The starting design is a 75-residue minibinder that rests its second and third helices against a mostly helical face of the damage-inducible protein DinB from Paenibacillus.

Target: MHTIRNMFKQLHWANERILEHLRTQADNKQVVRLFAHILHSEKAWFTRLSGKDSSHIPFWPDADLSDCSRLVDENNANFSAYLSVIETNGNLEDVIAYKSITGASYATSVRNILTHLALHGQYHRGQINTILRSAGGEPVNVDYITYIRELS

Starting binder: SLPEKFKKMSLAEFISVASKLMYAYQKARKEAAETGSEEAARKAEELRSIFLELIRAARRNRGDDDDSSPEDVLN

Predicted starting complex, target first:
Amino acid sequence: MHTIRNMFKQLHWANERILEHLRTQADNKQVVRLFAHILHSEKAWFTRLSGKDSSHIPFWPDADLSDCSRLVDENNANFSAYLSVIETNGNLEDVIAYKSITGASYATSVRNILTHLALHGQYHRGQINTILRSAGGEPVNVDYITYIRELS
Amino acid sequence: SLPEKFKKMSLAEFISVASKLMYAYQKARKEAAETGSEEAARKAEELRSIFLELIRAARRNRGDDDDSSPEDVLN
Repeated sequence: MHTIRNMFKQLHWANERILEHLRTQADNKQVVRLFAHILHSEKAWFTRLSGKDSSHIPFWPDADLSDCSRLVDENNANFSAYLSVIETNGNLEDVIAYKSITGASYATSVRNILTHLALHGQYHRGQINTILRSAGGEPVNVDYITYIRELS
Repeated sequence: SLPEKFKKMSLAEFISVASKLMYAYQKARKEAAETGSEEAARKAEELRSIFLELIRAARRNRGDDDDSSPEDVLN
């Protein structure tokens, strides 16, 4: 549970750093689309973890940076609360049933879903940094070890 | 009472209520930090206290509470 909490603290820190950087940049629709995908994926998986139907939540929304700013705050509150509740009244090995976007049925542990979200976010933040560099901008350092060193 | 309601909640209900409390708490805390508002600071502390009561109730529903239900008394 300790490592998963740290991964989600880093996930929020990384999302805030991307958000603040994008506020200072000219509008880059490709980057905002990837950032919105990270945030909507978090929302969709939180909805599944909560036992609710996520079929109405798009993974690739047409969203703007204002929408992303709201979701950064909402997702942080939601996962902070979820992890606190699960640590006291849940089990990381509990299995969540859901359907993929193609309609296939799956069952995945809470542990694996939370781990997926941390890895998924870093994957797409890497894509964002590649696009930022290709456009002549500066990448945003979102490395897990950078987050850990800032705690010191 | 509010703690008694928390004792009867399902896991999904705990998550829903905890999410709303955490969001409200984080907003009030941010407002207090940014503006120095004593009202926002007081609201943040009130929300934090309610959130902690919810988490304690969630722990008791799992049966993980400590052994502090003493048959204290001295029998």

Binder helix 2 runs along the target from Asp73 to Val85, with its Ile15 nestled against target Phe46, Tyr82 and Val85. Helix 3 covers target Ala81 through Asn89. Every structure and binding effect here comes from computation, not measurement. Each design modifies the current lead, initially this starting binder.

## Design 1: position 18

Problem: Binder Ala18, on helix 2, just grazes target Ala81 and Val85. What does Ala18Asp do?

Solution: Predicted binding is far weaker, and no reliable pose emerges. A charged group probably fits poorly against this nonpolar patch. The change is dropped.

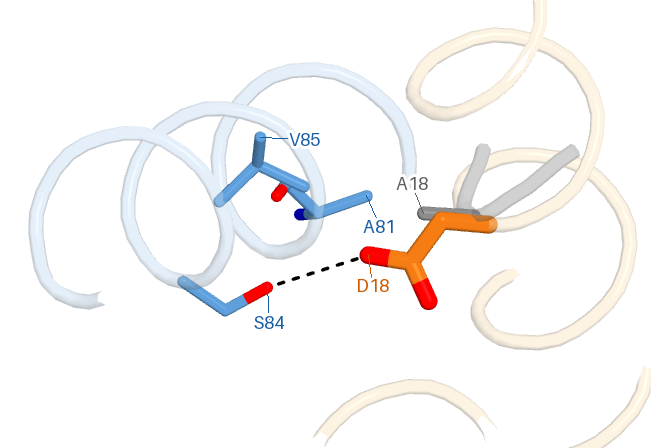
Ala18Asp near target Ala81, Ser84 and Val85, with the old side chain gray, the new one orange and target residues blue. Only one of the repeated predictions is pictured each time, with dashes for its possible hydrogen bonds; the discussion ignores those that don't recur across predictions.

## Design 2: positions 22 and 55

Problem: Binder Met22 lies against target Ala77 and Ser80, and Ile55, on helix 3, against Ser84, Val85 and Thr88. How does Met22Val + Ile55Thr fare?

Solution: Predicted affinity decreases sharply, so neither stays. Val22 meets target Ala77 and Ala81, but Thr55 only brushes Ser84. Lost nonpolar contact at 55 is a plausible cause, though the changes are not separated.

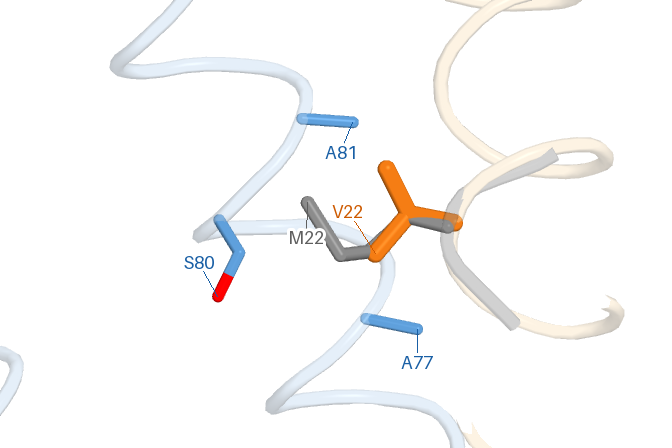
Met22Val beside target Ala77, Ser80 and Ala81.

## Design 3: positions 59 and 62

Problem: On helix 3, Arg59 touches target Thr88, while Arg62 touches Thr88 and Asn89 and hydrogen-bonds to Thr88's backbone. What about Arg59Met + Arg62Lys?

Solution: Predicted binding is about the same, and the lead stands. Both long replacements keep the packing. The hydrogen bond disappears, suggesting it contributes little.

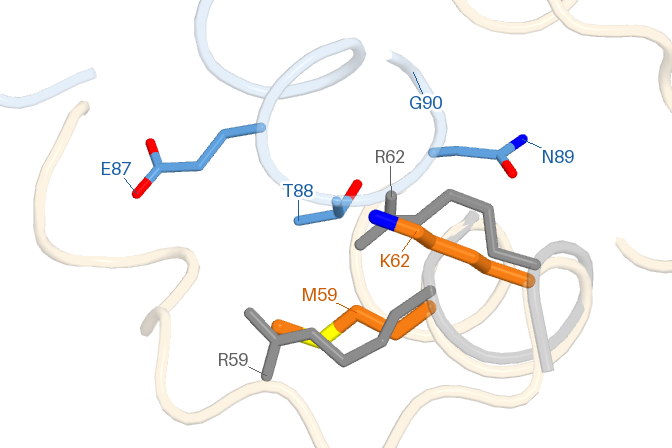
Arg59Met + Arg62Lys near target Glu87, Thr88 and Asn89.

## Design 4: positions 14 and 26

Problem: Along helix 2, Phe14 contacts target Val85, and Gln26 contacts Ala77. What follows from Phe14Tyr + Gln26Ile?

Solution: The pair is predicted to strengthen binding and becomes the current lead. Tyr14 keeps Val85, while Ile26 covers both Asn76 and Ala77. Binder Lys27 and Lys30 gain salt bridges to target Asp73 and Glu16, although helix 3 loses some contacts. Helix 2 may sit more snugly, but neither change can be credited alone.

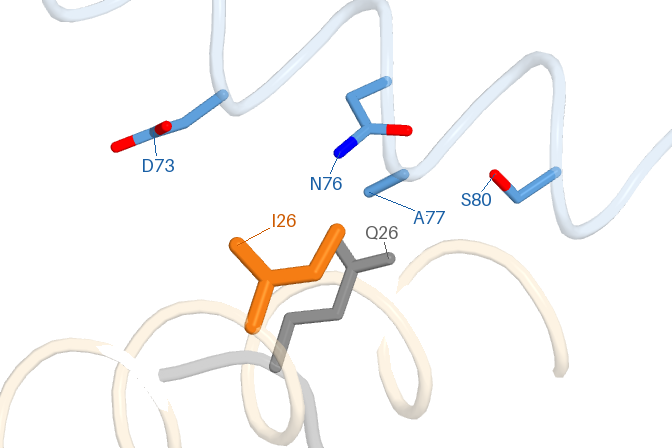
Gln26Ile among target Asp73, Asn76, Ala77 and Ser80.

## Design 5: positions 55 and 62

Problem: Binder Ile55 now rests on target Ser84 and Val85, and Arg62 hydrogen-bonds to Thr88. Where does Ile55Phe + Arg62Lys take us?

Solution: Predicted affinity decreases, and both are discarded. Phe55 keeps the same partners and Lys62 bonds to Thr88's backbone, but binder Phe51 loses target Ala81. Since Lys62 was tolerated in design 3, a poorly fitting ring at 55 is the likelier cause.

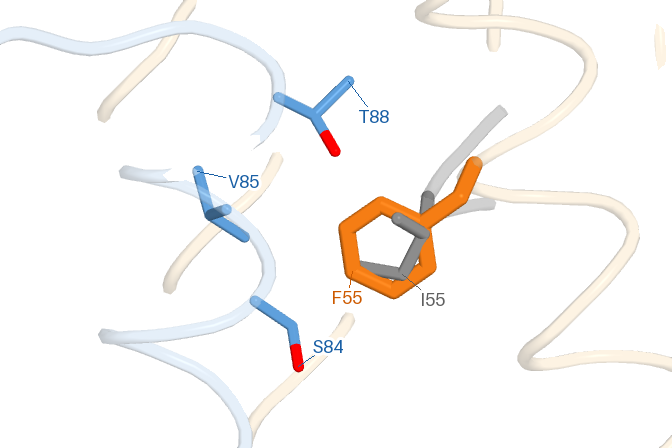
Ile55Phe beside target Ser84, Val85 and Thr88.

## Design 6: positions 11 and 22

Problem: Leu11, early in helix 2, skims target Val85, while Met22 contacts Ala77 and Ser80. What is the effect of Leu11Arg + Met22Ala?

Solution: Predicted binding is stronger, making this the current lead. Arg11 reaches target Ile86 and forms a salt bridge with Asp94, and Ala22 retains Ala77. The charge pair may help, as may reduced bulk against the target helix; their shares are unknown.

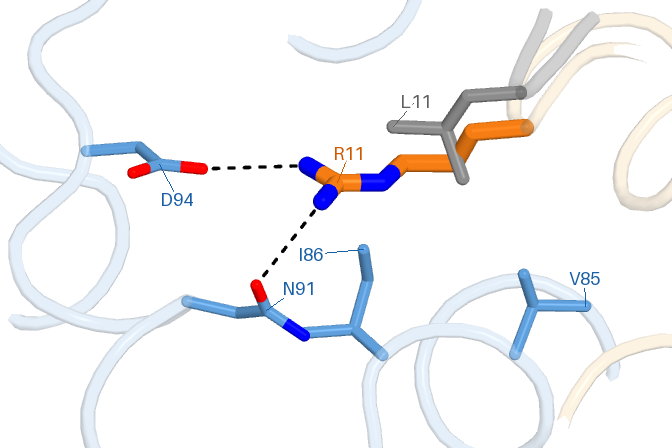
Leu11Arg near target Val85, Ile86 and Asp94.

## Design 7: positions 58 and 73

Problem: Binder Ala58, on helix 3, has no steady partner, and Val73, in the tail, makes a backbone hydrogen bond to target Ser80. How does Ala58Asn + Val73Tyr perform?

Solution: The combination is predicted to weaken binding greatly and is set aside. The binder adopts a different pose, with Asn58 hydrogen-bonding to target Asn89 and Tyr73 against Glu87 and Thr88. These contacts apparently cannot replace the earlier fit.

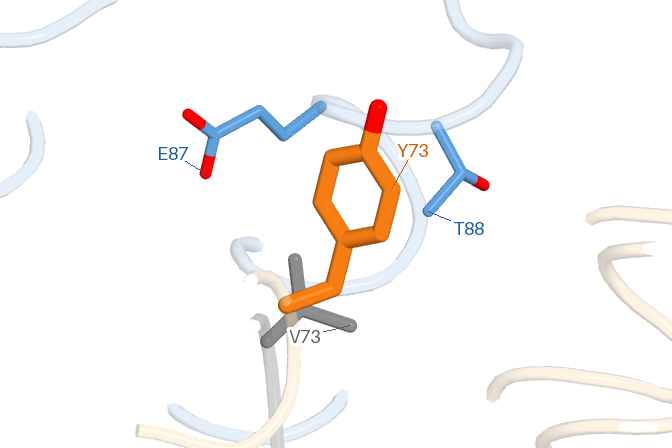
Val73Tyr near target Glu87 and Thr88, with the old binder overlaid on the new pose.

## Design 8: positions 72 and 73

Problem: The backbones of binder Asp72 and Val73 hydrogen-bond to target Lys9 and Ser80, respectively. What happens with Asp72Asn + Val73Tyr?

Solution: Predicted affinity is essentially unchanged, so the lead stays. Both bonds survive, and Tyr73 adds target Arg5, Leu83, Ser84 and Glu87. Binder Arg59 loses its salt bridge to Glu87, perhaps offsetting this. Tolerance of Tyr73 here casts suspicion on Asn58 in design 7.

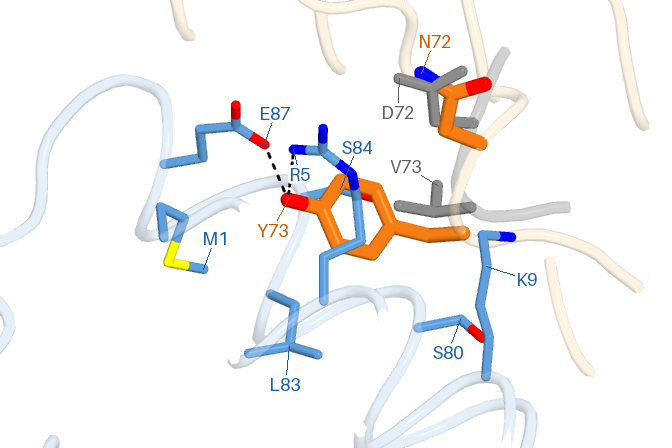
Asp72Asn + Val73Tyr near target Arg5, Lys9, Ser80 and Glu87.

## Design 9: positions 18 and 23

Problem: Binder Ala18 now sits against target Ala81, and Tyr23 against Asp73, Glu74 and Ala77. What comes of Ala18His + Tyr23Phe?

Solution: Predicted binding is much weaker, with no trustworthy pose, and the pair is dropped. Like aspartate, histidine may be too large and polar for position 18, though losing Tyr23's hydroxyl could also matter.

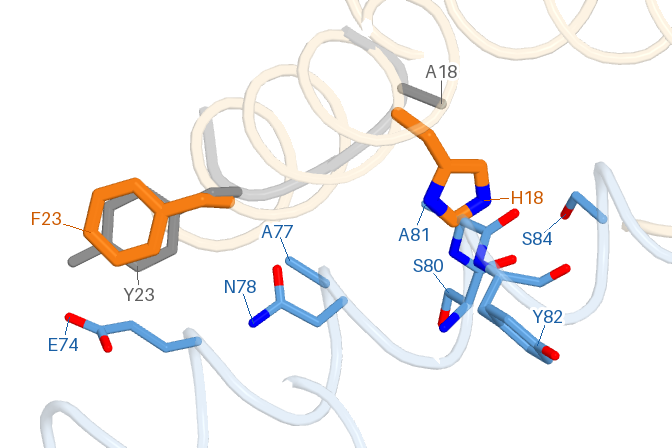
Ala18His + Tyr23Phe overlaid on the earlier pose, near target Glu74, Ala77 and Ala81.

## Design 10: positions 26 and 75

Problem: Binder Ile26 spans target Asp73, Asn76 and Ala77, while the terminal Asn75 lightly touches Lys9. What does Ile26Val + Asn75Asp bring?

Solution: Predicted affinity decreases, leaving the lead in place. Val26 retains only Asp73, Asp75 finds no steady partner, and binder Ser19 loses its hydrogen bond to target Asn78. Valine may be too short to cover this patch.

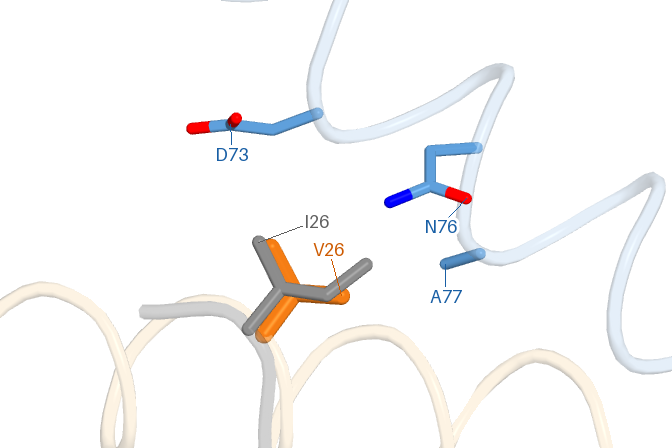
Ile26Val beside target Asp73, Asn76 and Ala77.

## Design 11: position 14

Problem: Binder Tyr14 leans on target Val85. What does Tyr14Ala do?

Solution: This single change is predicted to strengthen binding and joins the current lead. Ala14 still touches Val85. Binder Arg11 gains a hydrogen bond to target Asn89's backbone, and Ala58 and Arg62 settle against Thr88. Removing the ring probably lets its neighbors approach more closely.

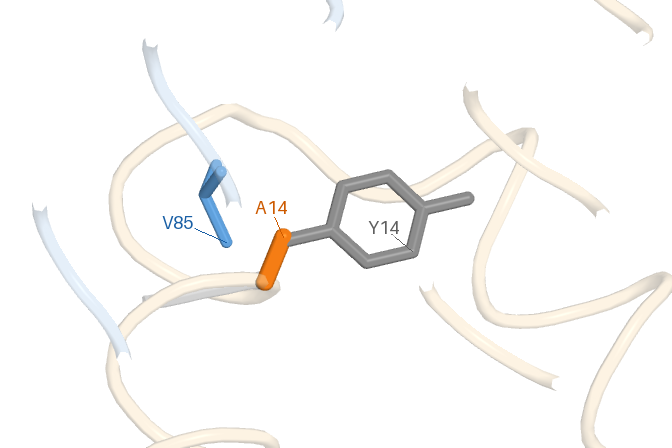
Tyr14Ala beside target Val85.

## Design 12: positions 19 and 26

Problem: Binder Ser19 hydrogen-bonds to target Asn78, and Ile26 covers Asp73, Asn76 and Ala77. How does Ser19Glu + Ile26Val fare?

Solution: Predicted affinity decreases steeply, no dependable pose is found, and neither stays. Val26 accompanied a milder loss in design 10, so the long, charged Glu19 may add crowding near Asn78.

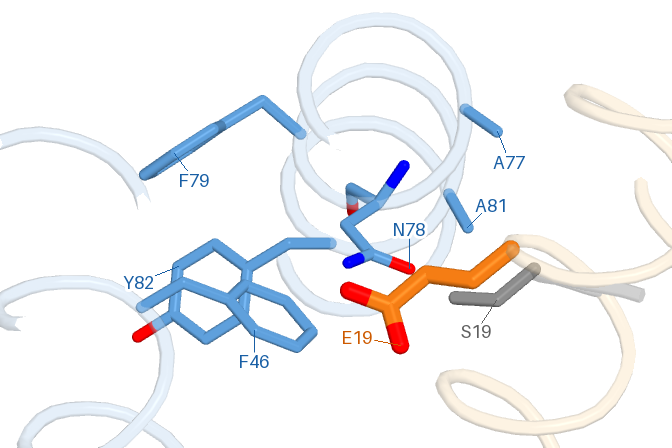
Ser19Glu overlaid on the earlier pose, near target Phe46, Asn78 and Tyr82.

## Design 13: positions 11 and 55

Problem: Binder Arg11 bonds to target Asp94 and Asn89's backbone, while Ile55 touches Ser84. What about Arg11Tyr + Ile55Lys?

Solution: The pair is predicted to weaken binding substantially and is discarded. Tyr11 hydrogen-bonds to the backbone of target Asn89 and Gly90, and Lys55 forms a salt bridge with Glu87. These seemingly cannot make up for losing the Asp94 bridge and isoleucine's packing.

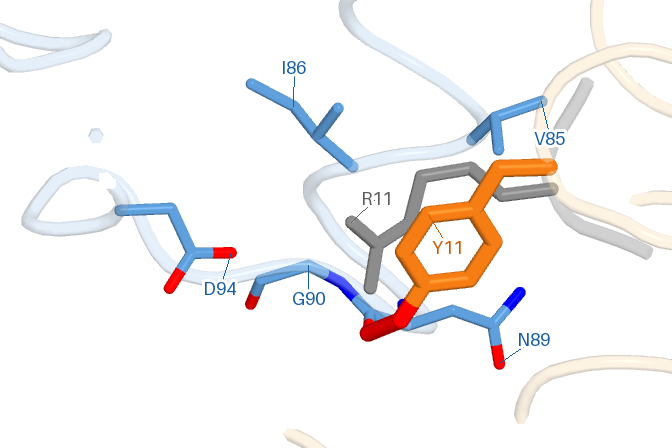
Arg11Tyr near target Asn89, Gly90 and Asp94.

## Design 14: position 6

Problem: Phe6, on binder helix 1, makes only glancing contact with target Val85. What follows from Phe6Leu?

Solution: Predicted binding is weaker, so phenylalanine stays. Leu6 has no steady target contact, and binder Ala58 and Arg62 lose their packing against Thr88. The ring may support the binder's own helix arrangement.

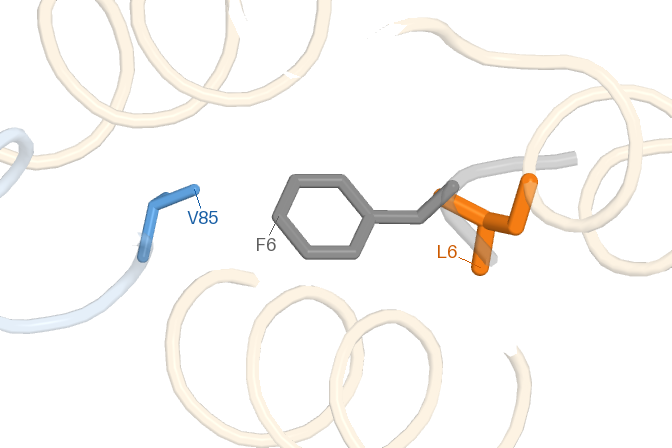
Phe6Leu near target Val85.

## Design 15: positions 19 and 22

Problem: Binder Ser19 hydrogen-bonds to target Asn78, and Ala22 rests on Ala77. What is the effect of Ser19Thr + Ala22Ser?

Solution: Predicted affinity decreases, and the lead holds. Thr19 touches Ala77 and Asn78 without the hydrogen bond, while Ser22 keeps Ala77. Binder Ile15 loses target Phe46, and Phe51 loses Ala81, so even these small additions may nudge the helices apart.

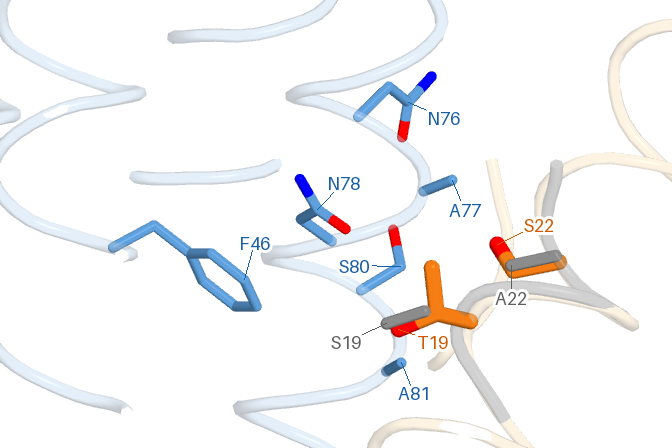
Ser19Thr + Ala22Ser near target Phe46, Ala77, Asn78 and Ala81.

## Design 16: positions 55 and 74

Problem: Binder Ile55 contacts target Ser84, and the tail's Leu74 brushes Ser80. How does Ile55Leu + Leu74Phe perform?

Solution: Predicted binding is far weaker, with no convincing pose, so both are dropped. Isoleucine's shape may matter, or the tail's new ring may interfere; the contacts cannot settle this.

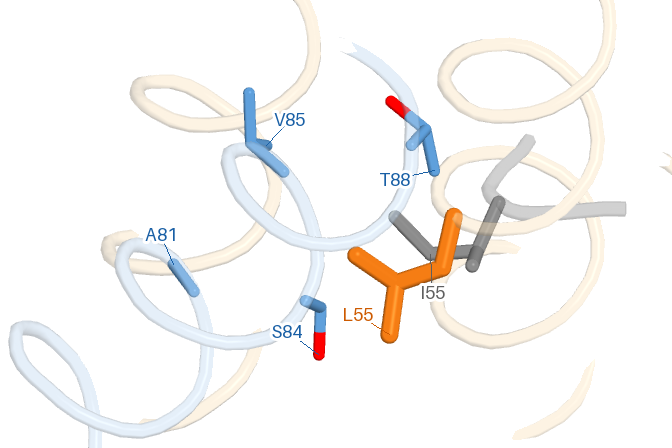
Ile55Leu overlaid on the earlier pose, near target Ser84, Val85 and Thr88.

## Design 17: position 74

Problem: Binder Leu74 has just a faint contact with target Ser80. What happens with Leu74Ala?

Solution: Predicted affinity holds about level, and the change is not kept. Ala74 has no steady partner, and binder Asp72 loses its backbone bond to target Lys9, suggesting these tail contacts count for little.

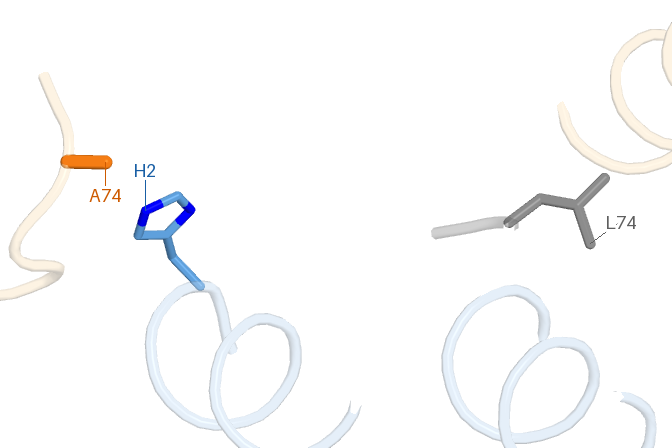
Leu74Ala near target His2, with the old binder overlaid on the new pose.

## What this target wants

The best overall is design 11, carrying Leu11Arg + Phe14Ala + Met22Ala + Gln26Ile. Its modelled interface is confident, and its predicted binding is far stronger than the start's.

Final binder: SLPEKFKKMSRAEAISVASKLAYAYIKARKEAAETGSEEAARKAEELRSIFLELIRAARRNRGDDDDSSPEDVLN

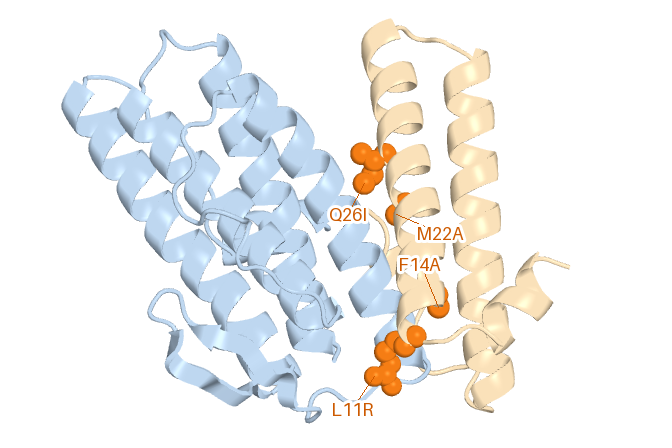
The final complex, with the target pale blue, the binder pale orange and side chains differing from the start as orange spheres.

The predictions favor small residues where binder helix 2 meets the target helix: alanines at 14, 18 and 22, facing target Val85, Ala81 and Ala77, and serine at 19, bonding to Asn78. Larger binder side chains flank them, with Ile15 against target Phe46, Tyr82 and Val85, and Tyr23 and Ile26 around Asp73 and Ala77.

At the ends, they favor positive charge: binder Arg11 pairs with target Asp94, Lys27 with Asp73, and Lys30 with Asp73 and Glu16. Helix 3 contributes Phe51 and Ile55 near target Ser84, and Ala58, Arg59 and Arg62 against Thr88, with the two arginines apparently replaceable. Phe6 is worth keeping, while no tail change brought a predicted gain.

The predictions argue against bulk at 14, bulk or charge at 18 and 19, shortening Ile26, and replacing Ile55, although the evidence for 19, 26 and 55 comes only from paired changes.